# Shaping a helical minibinder against a bacterial DNA ligase

A tryptophan, the only one in the target sequence, sits on a loop at the edge of a largely helical site. The target is a DNA ligase from Pseudomonadota, or possibly one portion of it, and the binder was an 87-residue protein with three helices. Every structure and outcome below came from computation, so the effects are plausible predictions that no experiment has checked.

Target sequence: MGIREVGEATALSLALHFGELPALMDAPLEALTEVPDVGPVVASHIRHFMDEESNREVIRQLVEDTGIRWPAPGRGATTPADDNPFAGKTVVLTGSLSQMTRDEAKDRLIALGAKVSGSVSKKTDLVIAGEAAGSKLEKANALGIQVIDEQQMIDLLGG

Starting binder: SSSKFYAEAFAIIFQTIVFLVFLYFERNKAKSKKSRKALKKLLKKVRKLLRKFKKESGNEKKFKKYVKKFFKELKKFFKEFIEELNQ

Predicted starting complex, target first:
């Protein structure tokens, strides 16, 4: 029996909650414990890890050369997200999916608390674009709506 | 054992960092086939590394050695990721 990556769901919750690396690194203990699946022990370990300047420097060296420029604290990075990226979101699936059916993707998204819609509007929070995504993708881009592809959705769902 | 517990916390932290990198590229419209390939490869390699690290860290006697090995491999994977982006 293969052991799924223990703690990967917790890691995804943390990433979605904080959104950006500085928000995670500077998060006070109480903010960490607010994240689903993060109890006081895990939160304490994260806080202690981030309190050590040598650990913070390892993280900076790891990501600094990627060219990532995180926004300044307080620009959406410190706003707690819901329990997961899909909870409470209006999501549109468009195009052809290759790794699961559209119904399977819809069911997984609904199970996580998403409202799946057939059309893109100003109320749409996320578009998941498969192959040949067409006019819905163009509309999402025109409205400034976040777009991810099928594999990015699958990676965020944990496979 | 306590080293296994610390290894799990360690894994959560670094898996979170990789997901944050993933989200950064998603938000900044890094939609090129090249950048998606590089991100997928990084995620796959880090997942494998974290499984190995957690399995090996049951040996409390050598925990510091395994932490050093973990960081060495992780830095290697991020360097490969950057090289892939620059190709």
């Amino acid at each position: 029996m293969g052991i799924r990556e223990v703690g990967e769901a917790t890691a995804l919750s943390l990433a979605l909650h904080f959104g950006e690396l500085p928000a995670l690194m500077d998060a006070p203990l109480e903010a960490l414990t607010e994240v689903p699946d993060v109890g006081p022990v895990v939160a304490s370990h994260i806080r202690h890890f981030m309190d050590e300047e040598s650990n913070r420097e390892v993280i900076r060296q790891l990501v600094e050369d990627t060219g990532i420029r995180w926004p300044a604290p307080g620009r959406g990075a410190t706003t707690p997200a819901d329990d997961n990226p899909f909870a409470g979101k209006t999501v549109v699936l468009t195009g052809s999916l290759s790794q699961m059916t559209r119904d399977e993707a819809k069911d997984r998204l609904i199970a996580l608390g998403a409202k799946v819609s057939g059309s893109v509007s100003k109320k749409t929070d996320l578009v998941i674009a498969g192959e040949a995504a067409g006019s819905k993708l163009e509309k999402a881009n025109a409205l400034g709506i976040q777009v991810i592809d099928e594999q990015q959705m699958i990676d965020l769902l944990g496979g | 054992s306590s080293s296994k517990f610390y290894a799990e916390a360690f894994a959560i932290i670094f898996q979170t960092i990789v997901f944050l990198v993933f989200l950064y590229f998603e938000r900044n419209k890094a939609k090129s086939k090249k950048s998606r390939k590089a991100l997928k490869k990084l995620l796959k390699k880090v997942r494998k590394l974290l499984r190995k690290f957690k399995k090996e860290s049951g040996n409390e006697k050598k925990f510091k050695k395994y932490v050093k090995k973990f960081f060495k491999e992780l830095k290697k994977f991020f360097k490969e990721f950057i090289e892939e982006l620059n190709q």

Each mutant was made from the incumbent, the best design up to that point, and compared with it. All edits were to the binder.

## Helix 1 along the target's nonpolar face

The first mutant was I13->E + E26->P + K40->E + L74->M. I13 in helix 1 lay against target I46 and F49, and L74 in helix 3 against target L62. E26 grazed target Q146, while K40 had no stable partner. The edits were predicted to weaken binding greatly, and the model could not place the binder reliably. Burying a charge at position 13 or putting proline in a helix could each explain this, but neither was tested alone.

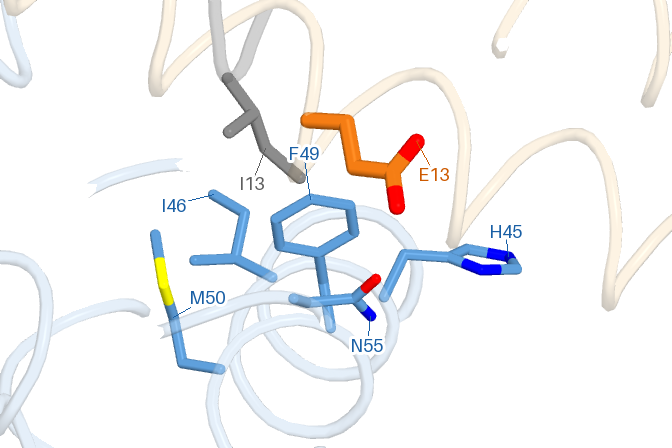
I13->E laid onto the earlier pose near target I46, F49 and M50, with the old side chain gray, the new one orange and target residues blue. Dashes in these pictures mark polar contacts in a single prediction; a bond that most other predictions lack is treated as absent in the text.

T16->L replaced a helix 1 threonine that hydrogen-bonded to the backbone of target A11 and nestled among target A11, L14, A15 and L24. Predicted binding fell sharply, with no dependable pose. Leucine lacks the hydroxyl and was probably too large for this pocket, despite its nonpolar lining.

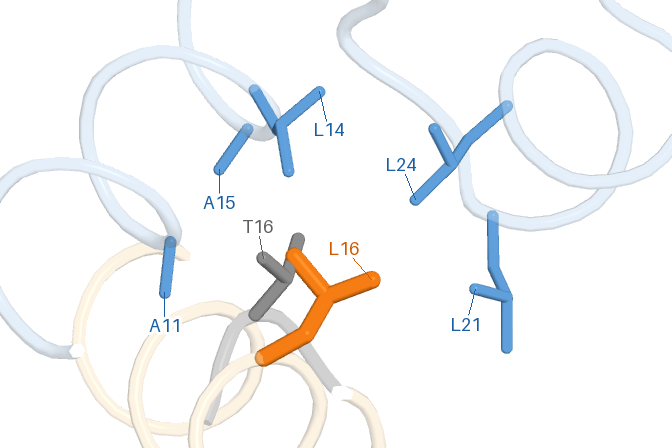
T16->L beside target A11, L14, A15 and L24.

Next came Y6->M + F19->A + L20->H + R36->L. Y6 touched target H45, F19 covered target E8, A11 and L12, and L20 lay among target A15, G19, E20, L21 and L24. R36 had no regular contact. This mutant was predicted to weaken binding. M6 left target H45, A19 only skimmed the surface, and H20 reached target W70 but lost target G19 and L24. The T16 hydrogen bond also disappeared. Reduced nonpolar coverage was a likely cause, though no single edit could be blamed.

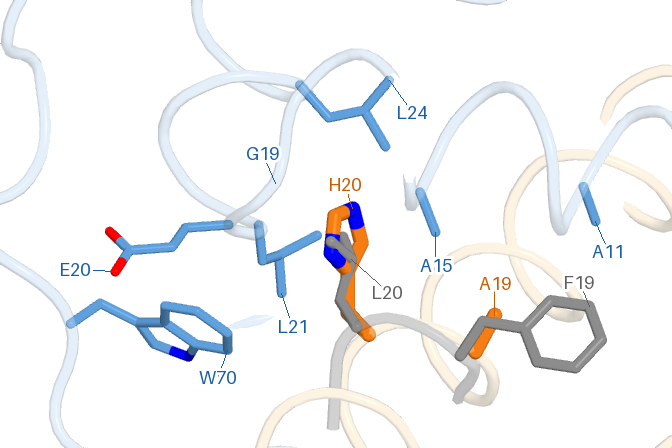
L20->H and F19->A near target A11, A15, E20, L21 and W70.

In F5->M + I13->T + Y24->F + K54->R, the original F5 rested on target V41 and H45, I13 on target I46 and F49, and Y24 on target I68 and W70. K54 brushed target E5 and V6. A large loss of binding was predicted, and the pose became uncertain. Threonine may have been too polar for position 13, but the other edits could also have contributed.

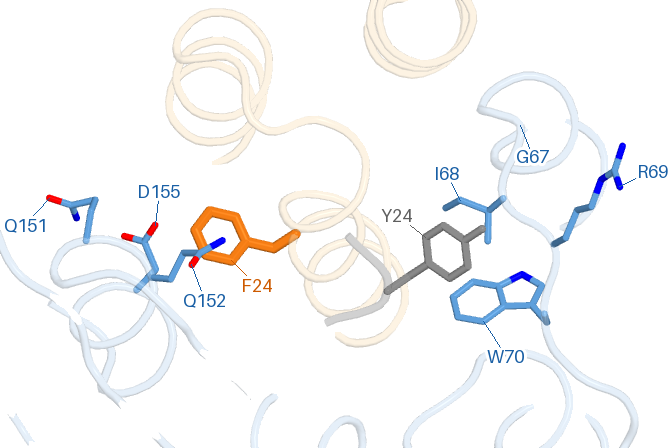
Y24->F laid onto the earlier pose near target I68, R69 and W70.

## Helix 3 and the flanks of helix 1

F78->I changed a helix 3 residue that leaned on target L62 and T66. It was predicted to weaken binding. Isoleucine kept both partners, but the binder shifted and its K75 formed a salt bridge with target D65. The broad ring presumably seated the helix better than a smaller, branched side chain.

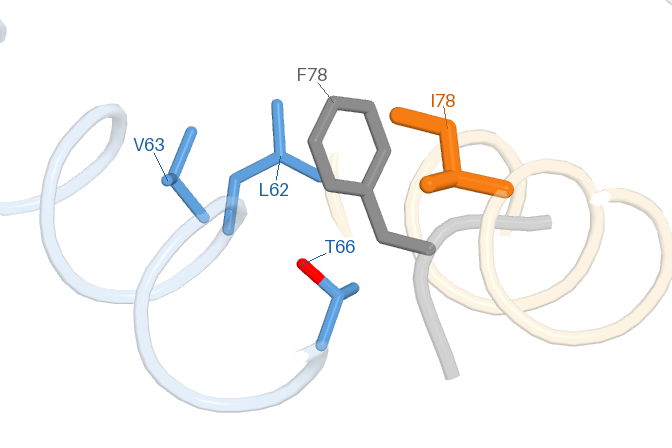
F78->I beside target L62, V63 and T66.

F5->M + I12->S + L20->H + R47->M revisited F5, on target V41 and H45, and L20, around target A15 and L21. It also replaced I12, against target G7 and T10, and R47 of helix 2, paired with target E8. Binding was predicted to be much weaker, and no trustworthy pose emerged. Giving up nonpolar surface and a salt bridge together probably cost too much.

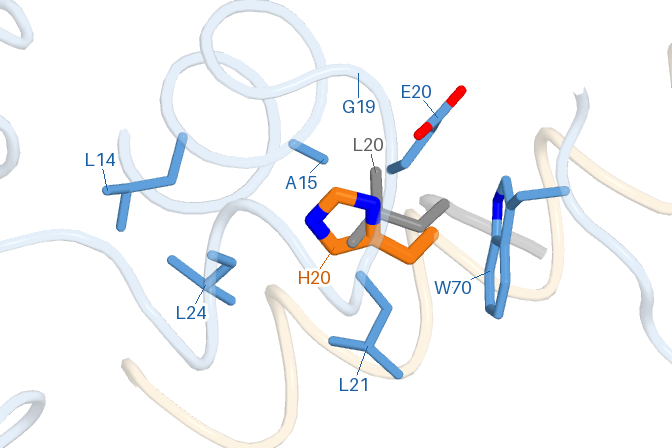
L20->H among target A15, E20, L21, L24 and W70.

Y6->F + F19->H + E26->D + K72->L altered the residues touching target H45 (Y6), target E8, A11 and L12 (F19) and, faintly, target Q146 (E26). K72 had no lasting contact. The combination was predicted to strengthen binding and became the incumbent, with all four edits carried forward. In a shifted pose, H19 still covered target A11 and L12, while F6, D26 and L72 had no consistent partners. Histidine may have suited this border by offering a ring with polar atoms, but its contribution was not isolated.

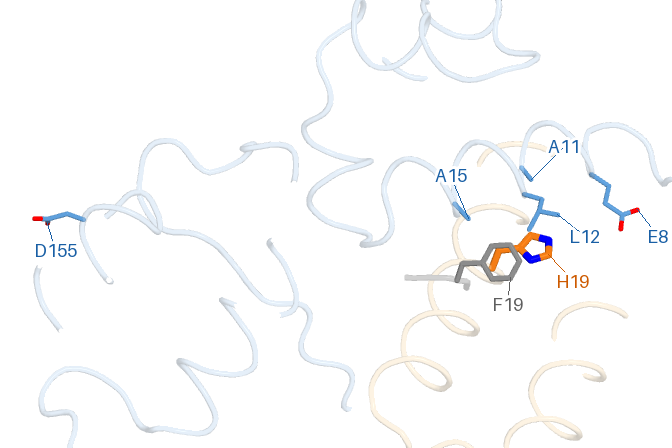
F19->H near target E8, A11, L12 and A15.

Q15->M replaced a helix 1 glutamine that, in the incumbent, touched target E8 and hydrogen-bonded to the backbone of target V6. Stronger binding was predicted, so this edit was kept too. Methionine gave up the hydrogen bond but lay across target E8 and A11, where its flexible nonpolar chain probably fitted better. The pose moved again, letting binder R36 pair with target D125 and binder K40 bond to the backbone of target K122.

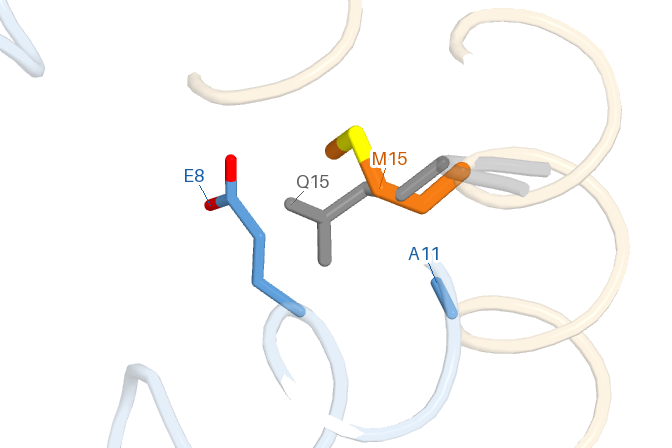
Q15->M beside target E8 and A11, with the old binder laid onto the new pose.

## Around target H45, F49 and V58

K68->L changed a helix 3 lysine with no stable target contact. It was predicted to weaken binding severely. Leucine found no partner either. Binder K75 gained a salt bridge to target D65, while H19 and F22 lost target Q146 and R36 lost target D125. Local contacts did not explain so large an effect.

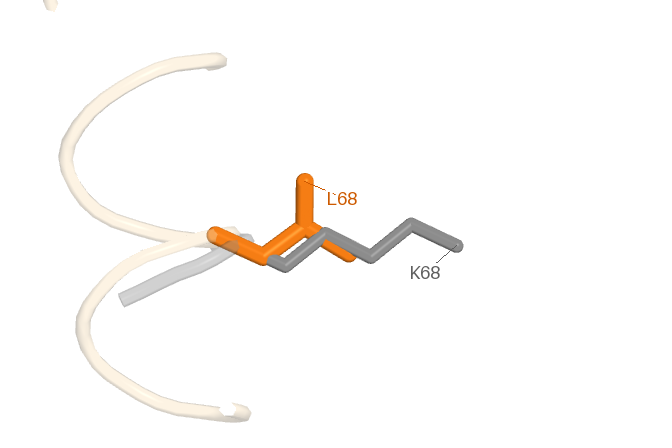
K68->L, with the old binder laid onto the new pose and no target residue near enough to draw.

F6->M concerned a helix 1 residue that also lacked a regular partner. Predicted binding was essentially unchanged, and the incumbent stayed. Methionine only grazed target H45, suggesting that this position contributed little.

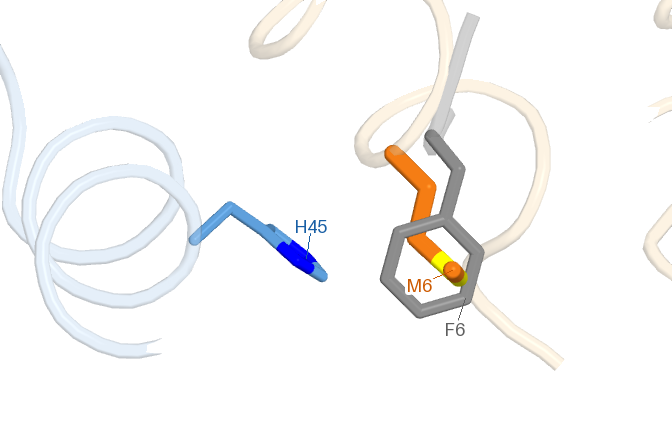
F6->M near target H45.

F71->L replaced the helix 3 ring resting on target V58. The prediction was for weaker binding. Leucine still reached target V58, but binder I17 lost target L21, L43 lost target I145, and R27 lost its bond to the backbone of target G19. The larger ring may have braced the bundle for those distant contacts.

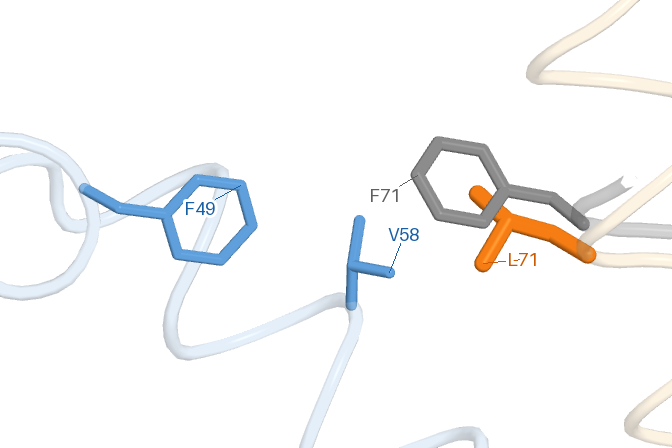
F71->L near target F49 and V58.

I13->V shortened the side chain lying against target I46 and F49. It was predicted to leave binding about the same and was not adopted. Valine touched target F49 and M50, although the T16 hydrogen bond was lost. Together with the earlier glutamate and threonine mutants, this suggested that nonpolar character mattered more here than exact size.

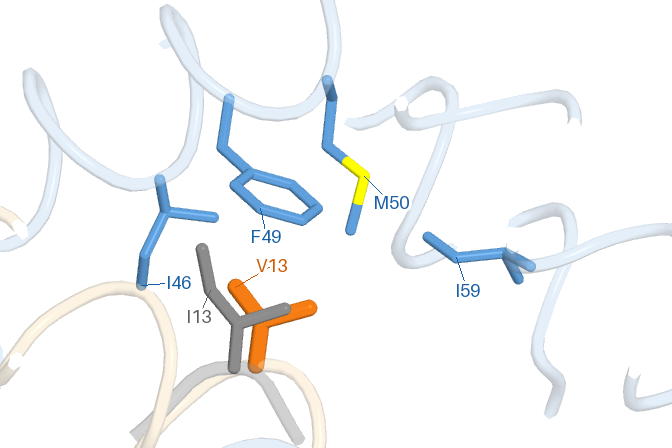
I13->V among target I46, F49, M50 and I59.

## The target's C-terminal region

In H19->A + R51->K + K54->H + L74->Q, the existing H19 covered target A11 and L12 and hydrogen-bonded to target Q146. R51 paired with target E5 and touched target N141, L74 met target L62, and K54 was unengaged. The set was predicted to weaken binding substantially. The pose shifted, K51 and H54 held no partner, and A19 and Q74 made only glancing contact. Both mutants containing A19 had fared poorly, hinting that a ring was useful there, though both carried other edits.

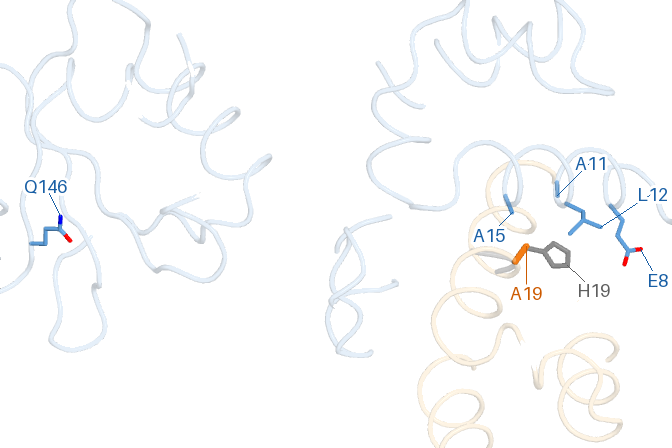
H19->A near target A11, L12, A15 and Q146.

K31->E reversed the charge of a binder loop residue close to the likewise positive target K89. It was predicted to weaken binding. Glutamate formed no salt bridge, and hydrogen bonds from binder H19 and K40 to the target vanished. Removing an apparent repulsion was not enough, and the reason for those losses was unclear.

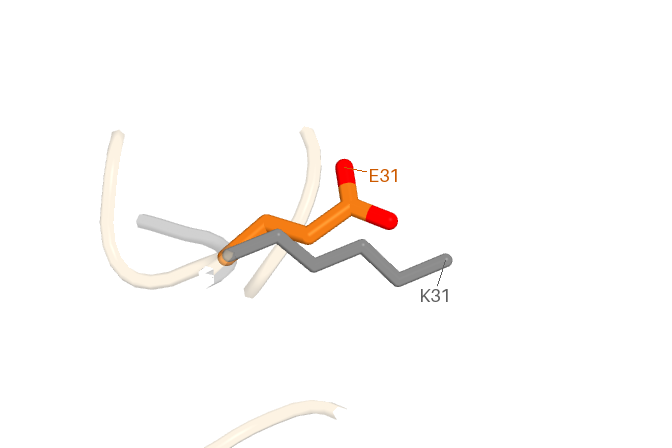
K31->E, with the old binder laid onto the new pose and no target residue within drawing range.

R47->Y replaced an arginine that paired with target E8 and hydrogen-bonded to target N141 and to the backbones of target N141 and I145. Predicted binding dropped steeply. Tyrosine merely rested on target E8, the pose shifted, and binder H19 lost its bond to target Q146. Arginine's charge and multiple hydrogen-bond donors had probably tied two parts of the target to helix 2.

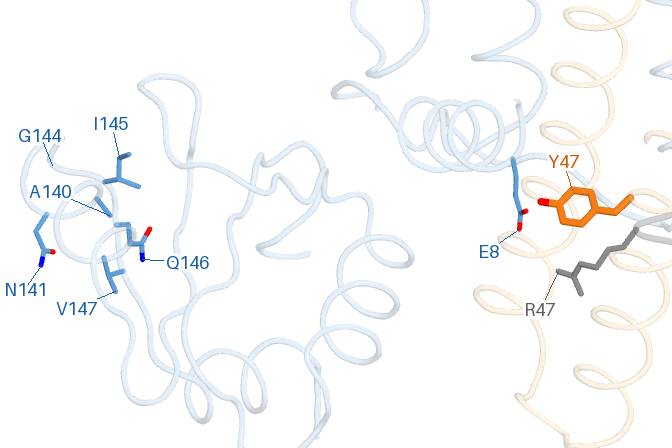
R47->Y near target E8, N141, I145 and Q146.

K40->E + L43->F + F78->D + F81->L spanned helices 2 and 3. K40 bonded to the backbones of target K122 and T124, L43 lay on target G144, I145 and Q146, F78 on target L62, and F81 on target T66. The mutant was predicted to weaken binding greatly. The binder moved, E40, F43 and L81 lost steady contact, and D78 scarcely reached target T66. Glutamate cannot donate lysine's hydrogen bonds and aspartate suits a nonpolar patch poorly, so several edits probably shared the cost.

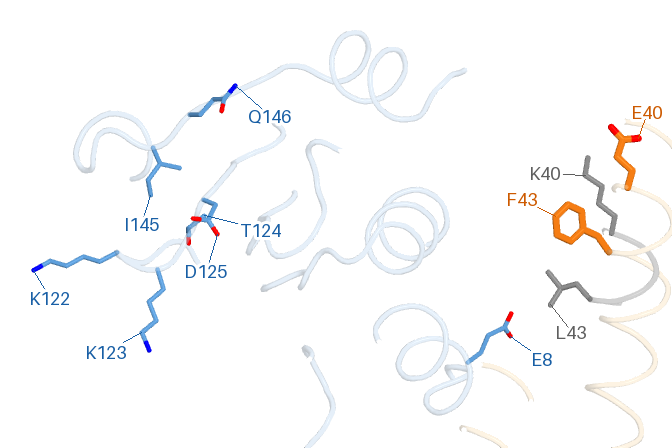
K40->E and L43->F near target K122, T124, I145 and Q146.

## What the target wants

The best design carried Y6->F + Q15->M + F19->H + E26->D + K72->L. It was predicted to bind far more strongly than the starting binder, with a confidently modelled interface.

Final binder: SSSKFFAEAFAIIFMTIVHLVFLYFDRNKAKSKKSRKALKKLLKKVRKLLRKFKKESGNEKKFKKYVKKFFLELKKFFKEFIEELNQ

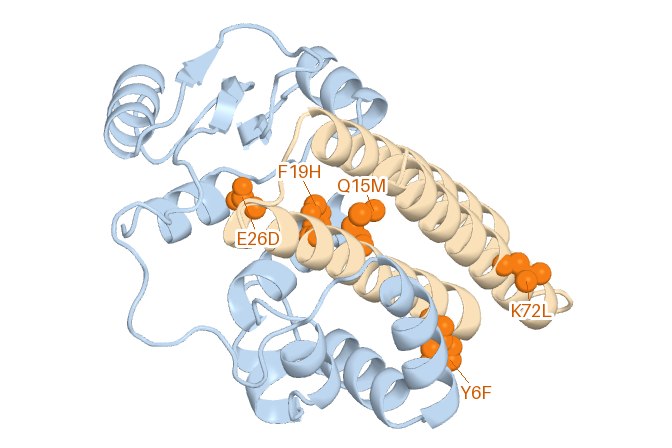
The final complex, with the target pale blue, the binder pale orange and side chains that differ from the start as orange spheres.

The predictions favored a largely nonpolar helix 1, with binder F10, I13 and F14 around target F49, L20 near target L21, and Y24 against target I68 and W70. Position 13 accepted isoleucine or valine, position 16 preferred threonine to leucine, and position 15 preferred methionine to glutamine. Histidine at 19 bridged target L12 and Q146, though it was never tested alone. In helix 3, phenylalanines at 71 and 78 were favored over smaller side chains against target V58 and L62.

On helix 2, the modelled interface relied on positive side chains, most clearly R47 between target E8 and N141, accompanied by R36, K40 and R51. The predictions argued against polar residues in the nonpolar contacts, extra bulk at 16 and replacing R47. They also favored keeping binder K31 and K68, although neither made an obviously helpful contact.